# Side-chain changes in a nanobody against a DUF2325 domain-containing protein

The site on this DUF2325 domain-containing protein posed a mixed chemical problem. Its C-terminal helix interleaves hydrophobic residues with lysines and glutamates, next to a short strand and loops. A binder had to cover nonpolar surface while accommodating charges of both signs.

Target sequence: MCVALIGGMDRLEKHYIEEANKLGVKLKVFTKPEKDVHKKIGNVDAVVIFTNKVSHELKESIRKNFSFKKCPCLMCHSCGISSLRKSIEYLKKIKEKEEDLK

Starting nanobody: QVQLVESGGGLVRPGGSLRLSCAASGSSSIAILMGWYRQAPGKQRELVARIGVFGTTNYADSVKGRFTISRDNAKNAVYLQMNSLKPEDTAVYYCNALLRPDTDEFYWGQGTQVTVSS

In silico complex, binder last:
């Protein structure tokens, strides 16, 4: 499973990636203000947005240009490592439930 | 209060097409599973198609190749494109949704009638 993290603290980028790796998830992290971030995300299974720590430019780029039809988008009102862990665990539960109904 | 509202049912001739729509209102949570079921008179309700938030689909054998399920996660909505309709497809079509992965609490719509007749 590949997840894009939008926002969060730039200083924690390596810690976010390490935590996701422990959970078996590839994480792409986008903490800095960017135009056209939607072009850099690529193919991901889900998006997590840390809404309490995200630049306006980055938030607007995603809102305007990223289709939620392609994958789920989870909004989280915190930006800590534990919040990332909980978000990833929730996404894994959803994916497991979906596969069980095949 | 979560409500599912179906639309798009109606009367159509054999070989025709219809598109059903259903949206979950009253919830800020995205539906993790959404589906279409149908019930013809004198028969049990049966699965038609189901789609997860990650895009995994499941179809009844009787509709494969003719029906396509899709969803719009931003609108919390599900759609059923029904092509090459047959009289056997005549039924009340129900939308359902699951909002949380740790329960089996499905929400159901009231149903929309689809009639395929000359």
């Amino acid at each position: 499973m590949c997840v894009a993290l939008i926002g969060g603290m730039d200083r924690l980028e390596k810690h976010y990636i390490e935590e996701a790796n422990k959970l078996g998830v590839k994480l792409k992290v986008f903490t800095k203000p960017e135009k056209d971030v939607h072009k850099k995300i690529g193919n991901v299974d889900a998006v997590v947005i840390f809404t309490n720590k995200v630049s306006h430019e980055l938030k607007e780029s995603i809102r305007k240009n990223f289709s939620f039809k392609k994958c789920p988008c989870l909004m989280c009102h915190s930006c800590g490592i534990s919040s990332l862990r909980k978000s990833i665990e929730y996404l894994k539960k959803i994916k497991e439930k979906e596969e069980d109904l095949k | 209060q979560v409500q599912l509202v179906e639309s798009g049912g109606g009367l159509v001739r054999p070989g025709g097409s219809l598109r059903l729509s259903c949206a979950a209102s009253g919830s800020s949570s995205i539906a993790i599973l959404m589906g279409w079921y149908r019930q013809a008179p004198g028969k049990q309700r049966e699965l038609v198609a189901r789609i997860g938030v990650f895009g995994t689909t499941n179809y009844a054998d009787s509709v494969k190749g003719r029906f396509t399920i899709s969803r719009d996660n931003a609108k919390n909505a599900v759609y059923l494109q029904m092509n090459s309709l047959k009289p056997e497809d005549t039924a009340v079509y129900y939308c359902n949704a699951l909002l949380r992965p740790d329960t089996d609490e499905f929400y159901w719509g009231q149903g929309t009638q689809v009639t395929v007749s000359s």

All structures and binding changes were computational predictions, not laboratory measurements. Each step modified the running best and was compared with it. Residues are numbered sequentially along each chain, without an antibody numbering scheme.

## Step 1: G52D/V53Y/F54M

This triple change in CDR2 was predicted to be strongly deleterious. Binder Gly52 had grazed target Glu98 and binder Val53 had rested on target Pro72, while binder Phe54 lay against target Asp45, Pro72, Ile94, Lys95 and Glu98. The variant could not be placed reliably, so this step alone could not separate the effects of added charge, added bulk and the lost ring.

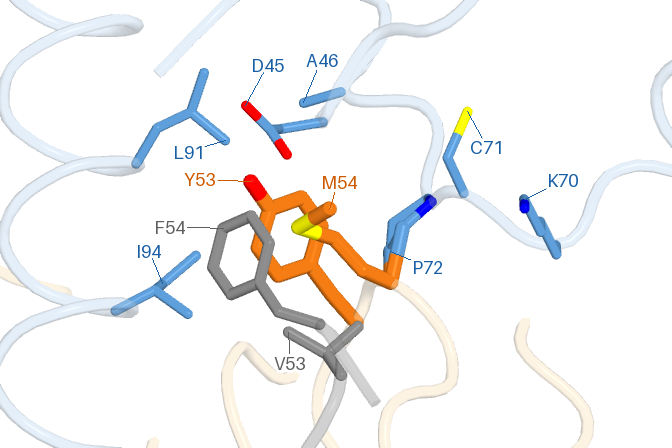
F54M and V53Y near target Asp45, Pro72 and Ile94, with old side chains gray, new ones orange and target residues blue. The close-ups each come from a single predicted structure, whose polar contacts are dashed; a bond that most other predictions lack is treated as absent in the text.

## Step 2: S28G/L33I/E105D

Predicted affinity was higher with S28G/L33I/E105D, which became the running best. In CDR1, Leu33 had touched target Glu98 and Leu101, whereas Ile33 kept only Leu101. Binder Val53 gained a backbone hydrogen bond to target Glu98. Binder positions 28 (CDR1) and 105 (CDR3) made no persistent contact before or after. The loops may have seated better, but no single change could be credited.

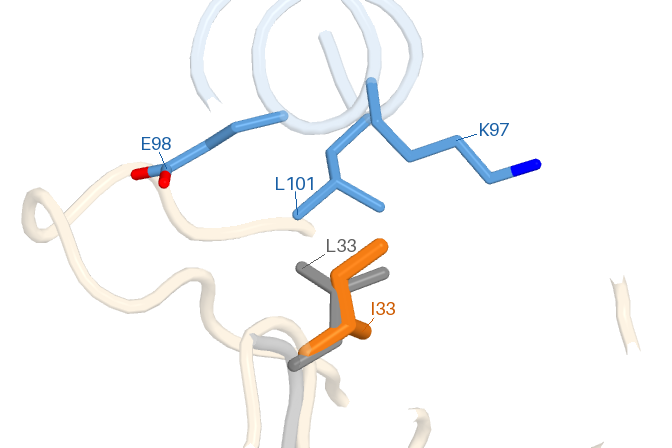
L33I with target Lys97, Glu98 and Leu101.

## Step 3: L99F

L99F, in CDR3, was predicted to be neutral and was not kept. Leucine had only brushed target Tyr90, and phenylalanine found no lasting partner, suggesting that this side chain contributed little. Binder framework contacts shifted around target Lys69 and Lys70 without net benefit.

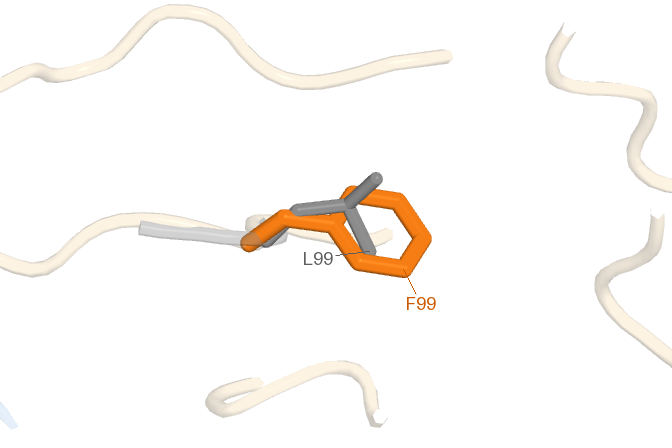
L99F, with the old binder laid onto the new pose and no target residue near enough to draw.

## Step 4: F54E

Predicted affinity was far lower with F54E, and no reliable complex emerged. The binder's phenyl ring had covered target Pro72 and Ile94 between the acidic Asp45 and Glu98. Glutamate probably both gave up that hydrophobic packing and brought a negative charge close to two others.

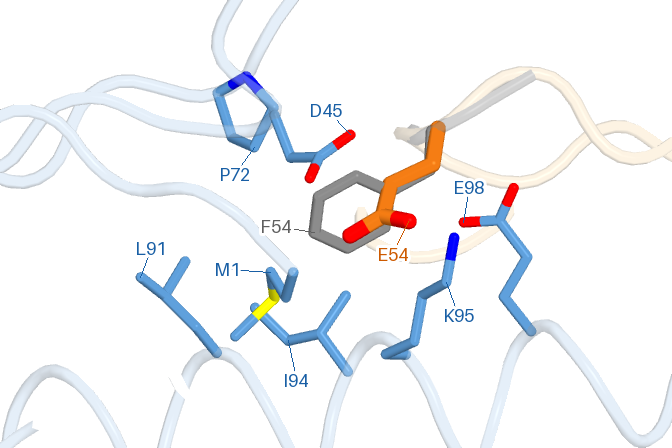
F54E laid onto the earlier pose, with target Asp45, Pro72, Ile94 and Glu98.

## Step 5: T56E

The CDR2 change T56E was predicted to be deleterious. Threonine had hydrogen-bonded to target Glu98 through both backbone and side chain. Glutamate lost those bonds and sat close to the like-charged Glu98, and binder Gly55 also lost its bond to that residue. A new salt bridge to target Lys102 apparently could not compensate.

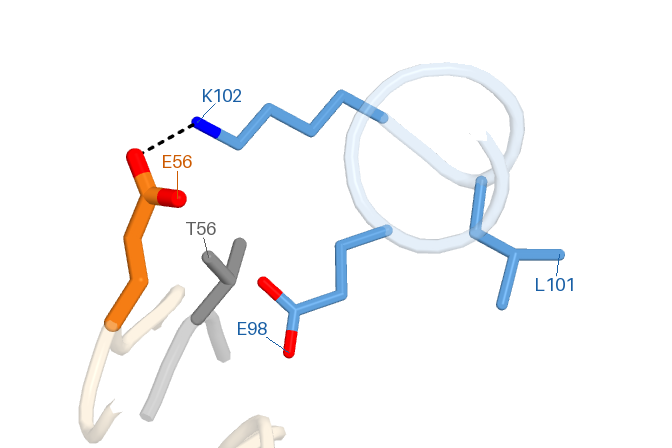
T56E with target Glu98, Leu101 and Lys102.

## Step 6: V53F

V53F left predicted affinity essentially unchanged and was not adopted. The ring extended the binder's contact from target Pro72 to Leu74, Leu91 and Ile94, and the backbone bond to target Glu98 survived. Binder Gly55 lost its own bond to Glu98, which may have offset the extra packing.

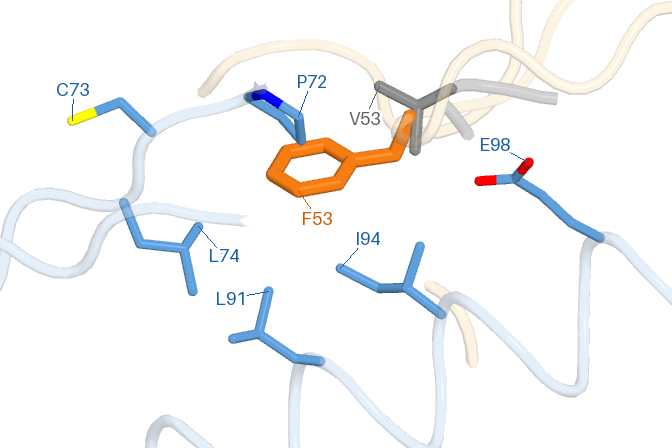
V53F with target Pro72, Leu74, Leu91 and Ile94.

## Step 7: R50E/G52D/G55T

These CDR2 changes were together predicted to be severely deleterious. Binder Arg50 had leaned on target Leu101, Gly52 had lain just within reach of target Glu98 and Leu101, and the Gly55 backbone had bonded to that glutamate. No dependable binding mode remained. Removing a positive charge and adding two carboxylates beside an acidic stretch of helix plausibly caused repulsion.

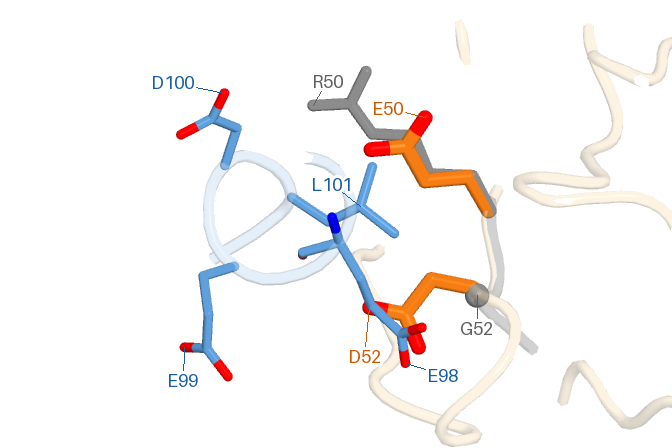
G52D and R50E laid onto the earlier pose, with target Glu98, Glu99, Asp100 and Leu101.

## Step 8: V53T

The predicted effect of V53T was neutral, and valine stayed. Threonine, similar in shape but polar, only skimmed target Pro72 and its surroundings and lacked the backbone bond to target Glu98. Together with V53F, this suggested that binder position 53 was fairly tolerant.

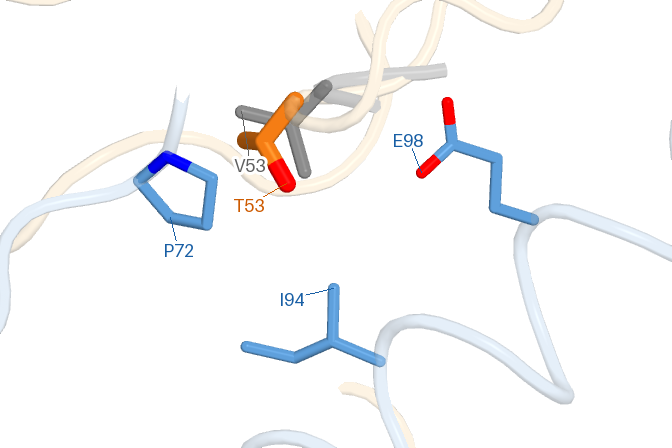
V53T with target Pro72, Ile94 and Glu98.

## Step 9: G55P

G55P was also predicted to be neutral and was set aside. Proline has no amide hydrogen to donate, and the binder's backbone bond from this position to target Glu98 gave way to slight contact with target Lys70 and Glu98. Binder Ile33 gained packing against target Lys97 and Glu98. The lost bond appeared dispensable.

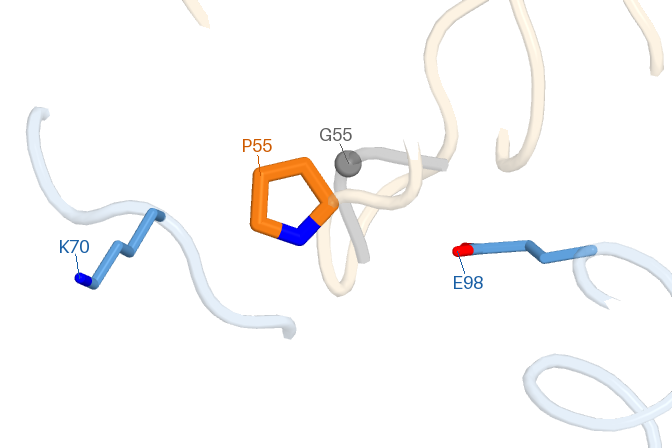
G55P with target Lys70 and Glu98.

## Step 10: T56N/L98E/P101L

Predicted affinity was lower for this combination spanning CDR2 and CDR3. Binder Asn56 kept the backbone bond to target Glu98, but its side chain bonded to target Glu99 instead. L98E replaced packing on target Lys97 with a salt bridge, while binder Asp104 lost its bridge to the same lysine. P101L retained contact with target Tyr90, Lys93 and Ile94, adding Lys97 and a backbone bond to Tyr90. Binder Ile33 moved from target Leu101 to Lys97. The new polar contacts may merely have displaced existing ones, though the responsible change was not isolated.

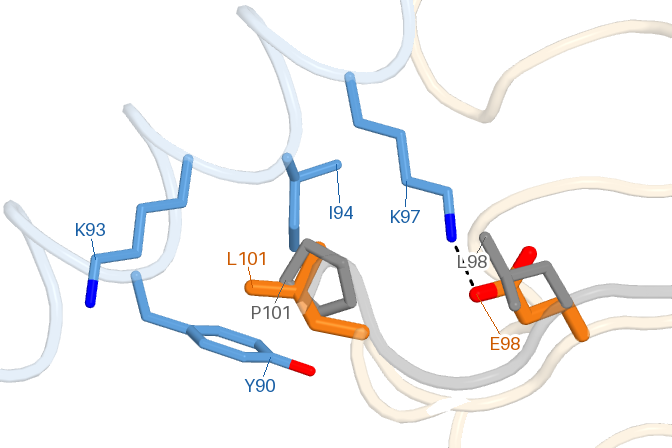
P101L and L98E with target Tyr90, Lys93, Ile94 and Lys97.

## Step 11: I32G

I32G, in CDR1, was predicted to be beneficial and became the running best. Isoleucine had contacted target Ile94, whereas glycine only grazed target Tyr90. However, binder Ser29 now lay against target Leu74 and Met75 and hydrogen-bonded to the Met75 backbone. Removing a branched side chain probably let the loop settle against the target strand. This apparently outweighed the loss of binder Gly55's bond to target Glu98 and binder Asp72's contact with target Lys69.

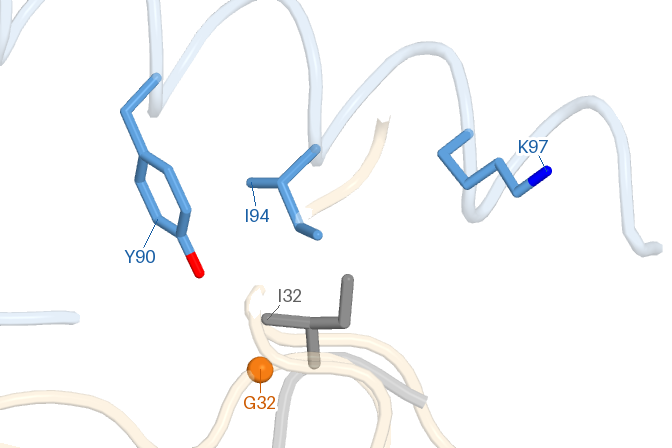
I32G with target Tyr90, Ile94 and Lys97.

## Step 12: R50M/T56G/P101W

R50M/T56G/P101W sharply lowered predicted affinity. Binder Arg50 had hydrogen-bonded to the backbone of target Leu101, binder Thr56 to target Glu98 and Glu99, and binder Pro101 had fitted against target Tyr90, Lys93, Ile94 and Lys97. The variant had no credible placement. Lost side-chain hydrogen bonds, crowding by tryptophan, or both could have been responsible.

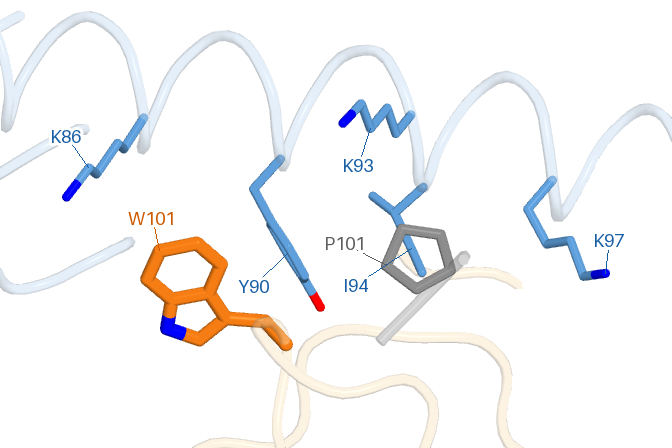
P101W laid onto the earlier pose, with target Tyr90, Lys93, Ile94 and Lys97.

## Step 13: G52D

On its own, G52D was predicted to be strongly deleterious, leaving no reliable complex. Binder Gly52 had made only marginal contact with target Glu98, but aspartate would put bulk and like charge beside that carboxylate and might distort CDR2. This change could therefore have accounted for steps 1 and 7, so their other changes could not be judged individually.

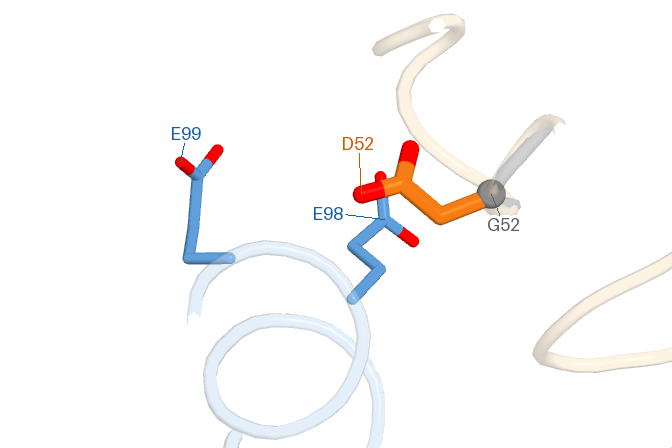
G52D laid onto the earlier pose, with target Glu98 and Glu99.

## Step 14: V53T/F54Y/L98S

This set was predicted to be deleterious. Binder Thr53 lost valine's contact with target Ile94, and Tyr54 kept phenylalanine's contacts except target Leu91. Binder Ser98 no longer held target Lys97. Binder Ser29 also left the target strand, although binder Asp102 gained contact with target Tyr90. Since V53T had been neutral in an earlier design, the other two changes were the likelier causes, perhaps through reduced hydrophobic packing.

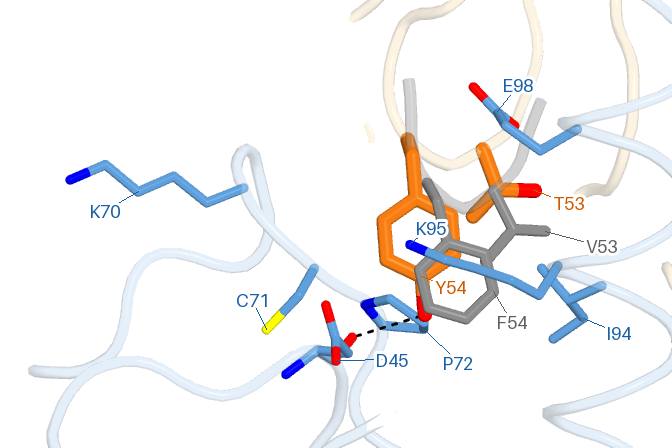
F54Y and V53T with target Asp45, Pro72, Ile94 and Glu98.

## Step 15: S29A/T56R/N58Y

Predicted affinity was much lower with S29A/T56R/N58Y. Binder Ala29, lacking the hydroxyl, lost target Leu74 and Met75, and binder Ile30 lost target Cys73. Binder Arg56 traded threonine's hydrogen bonds, including those to target Glu98, for a salt bridge with target Glu99. In CDR2, N58Y turned a glancing contact with target Leu101 into packing on Leu101 and Lys102. These gains at the helix end seemingly could not replace the lost anchors, whose separate contributions were unresolved.

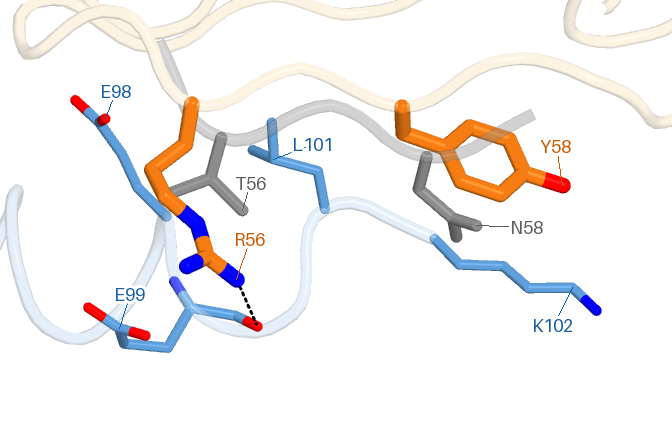
T56R and N58Y with target Glu98, Glu99, Leu101 and Lys102.

## Step 16: I30L/I33W/F54K

I30L/I33W/F54K was predicted to be highly deleterious, and the complex could not be modelled with confidence. Binder Ile30 had covered target Pro72, Cys73 and Leu74, and binder Ile33 had lined the helix from target Ile94 to Leu101. Lysine at binder position 54, like glutamate earlier, may have been a poor match for target Pro72, Leu91 and Ile94. The reshaped CDR1 side chains could also have contributed.

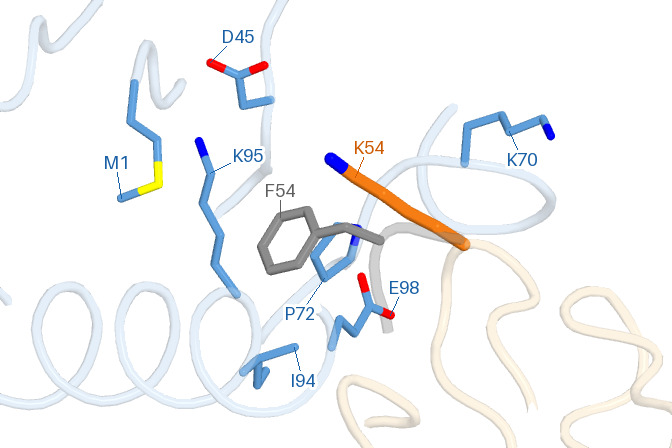
F54K with target Asp45, Pro72, Ile94 and Glu98.

## The resulting design: S28G/I32G/L33I/E105D

The overall best combined steps 2 and 11. Its predicted affinity was higher than that of the starting nanobody, and its interface was modelled with moderate confidence.

Final sequence: QVQLVESGGGLVRPGGSLRLSCAASGSGSIAGIMGWYRQAPGKQRELVARIGVFGTTNYADSVKGRFTISRDNAKNAVYLQMNSLKPEDTAVYYCNALLRPDTDDFYWGQGTQVTVSS

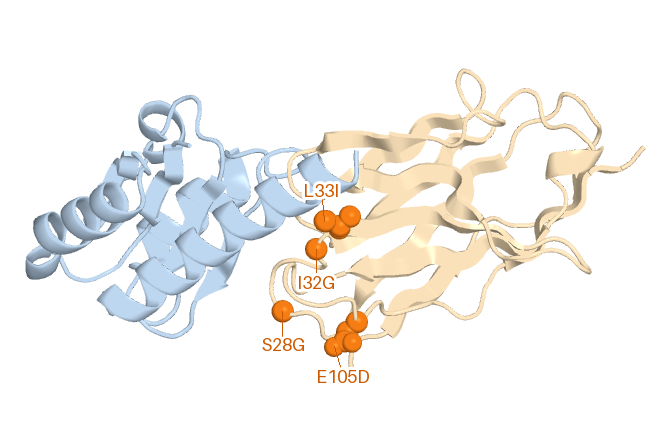
The whole final complex, with the target pale blue, the binder pale orange and side chains that differ from the start as orange spheres.

## What the predictions favored at this site

The predictions favored a hydrophobic centre, with binder Phe54 covering target Pro72, Leu91 and Ile94. Target Glu98 was best met by CDR2 backbone groups and the small, uncharged, hydrogen-bonding Thr56, with glycine retained at binder position 52. In CDR1, glycine was preferred to isoleucine at position 32, apparently allowing the hydroxyl-bearing Ser29 to reach the target strand beside the aliphatic Ile30.

Binder Ile33, Leu98 and Pro101 supplied nonpolar packing along the helix, and binder Arg50 bonded to the backbone of target Leu101, although these were varied only in combinations. Binder positions 53, 55 and 99 tolerated the single changes tried, without gain.

The clearest thing to avoid was an acidic side chain at binder position 52, 54 or 56, all near target Glu98. Variants that gained a salt bridge while giving up established hydrogen bonds or packing were also disfavored.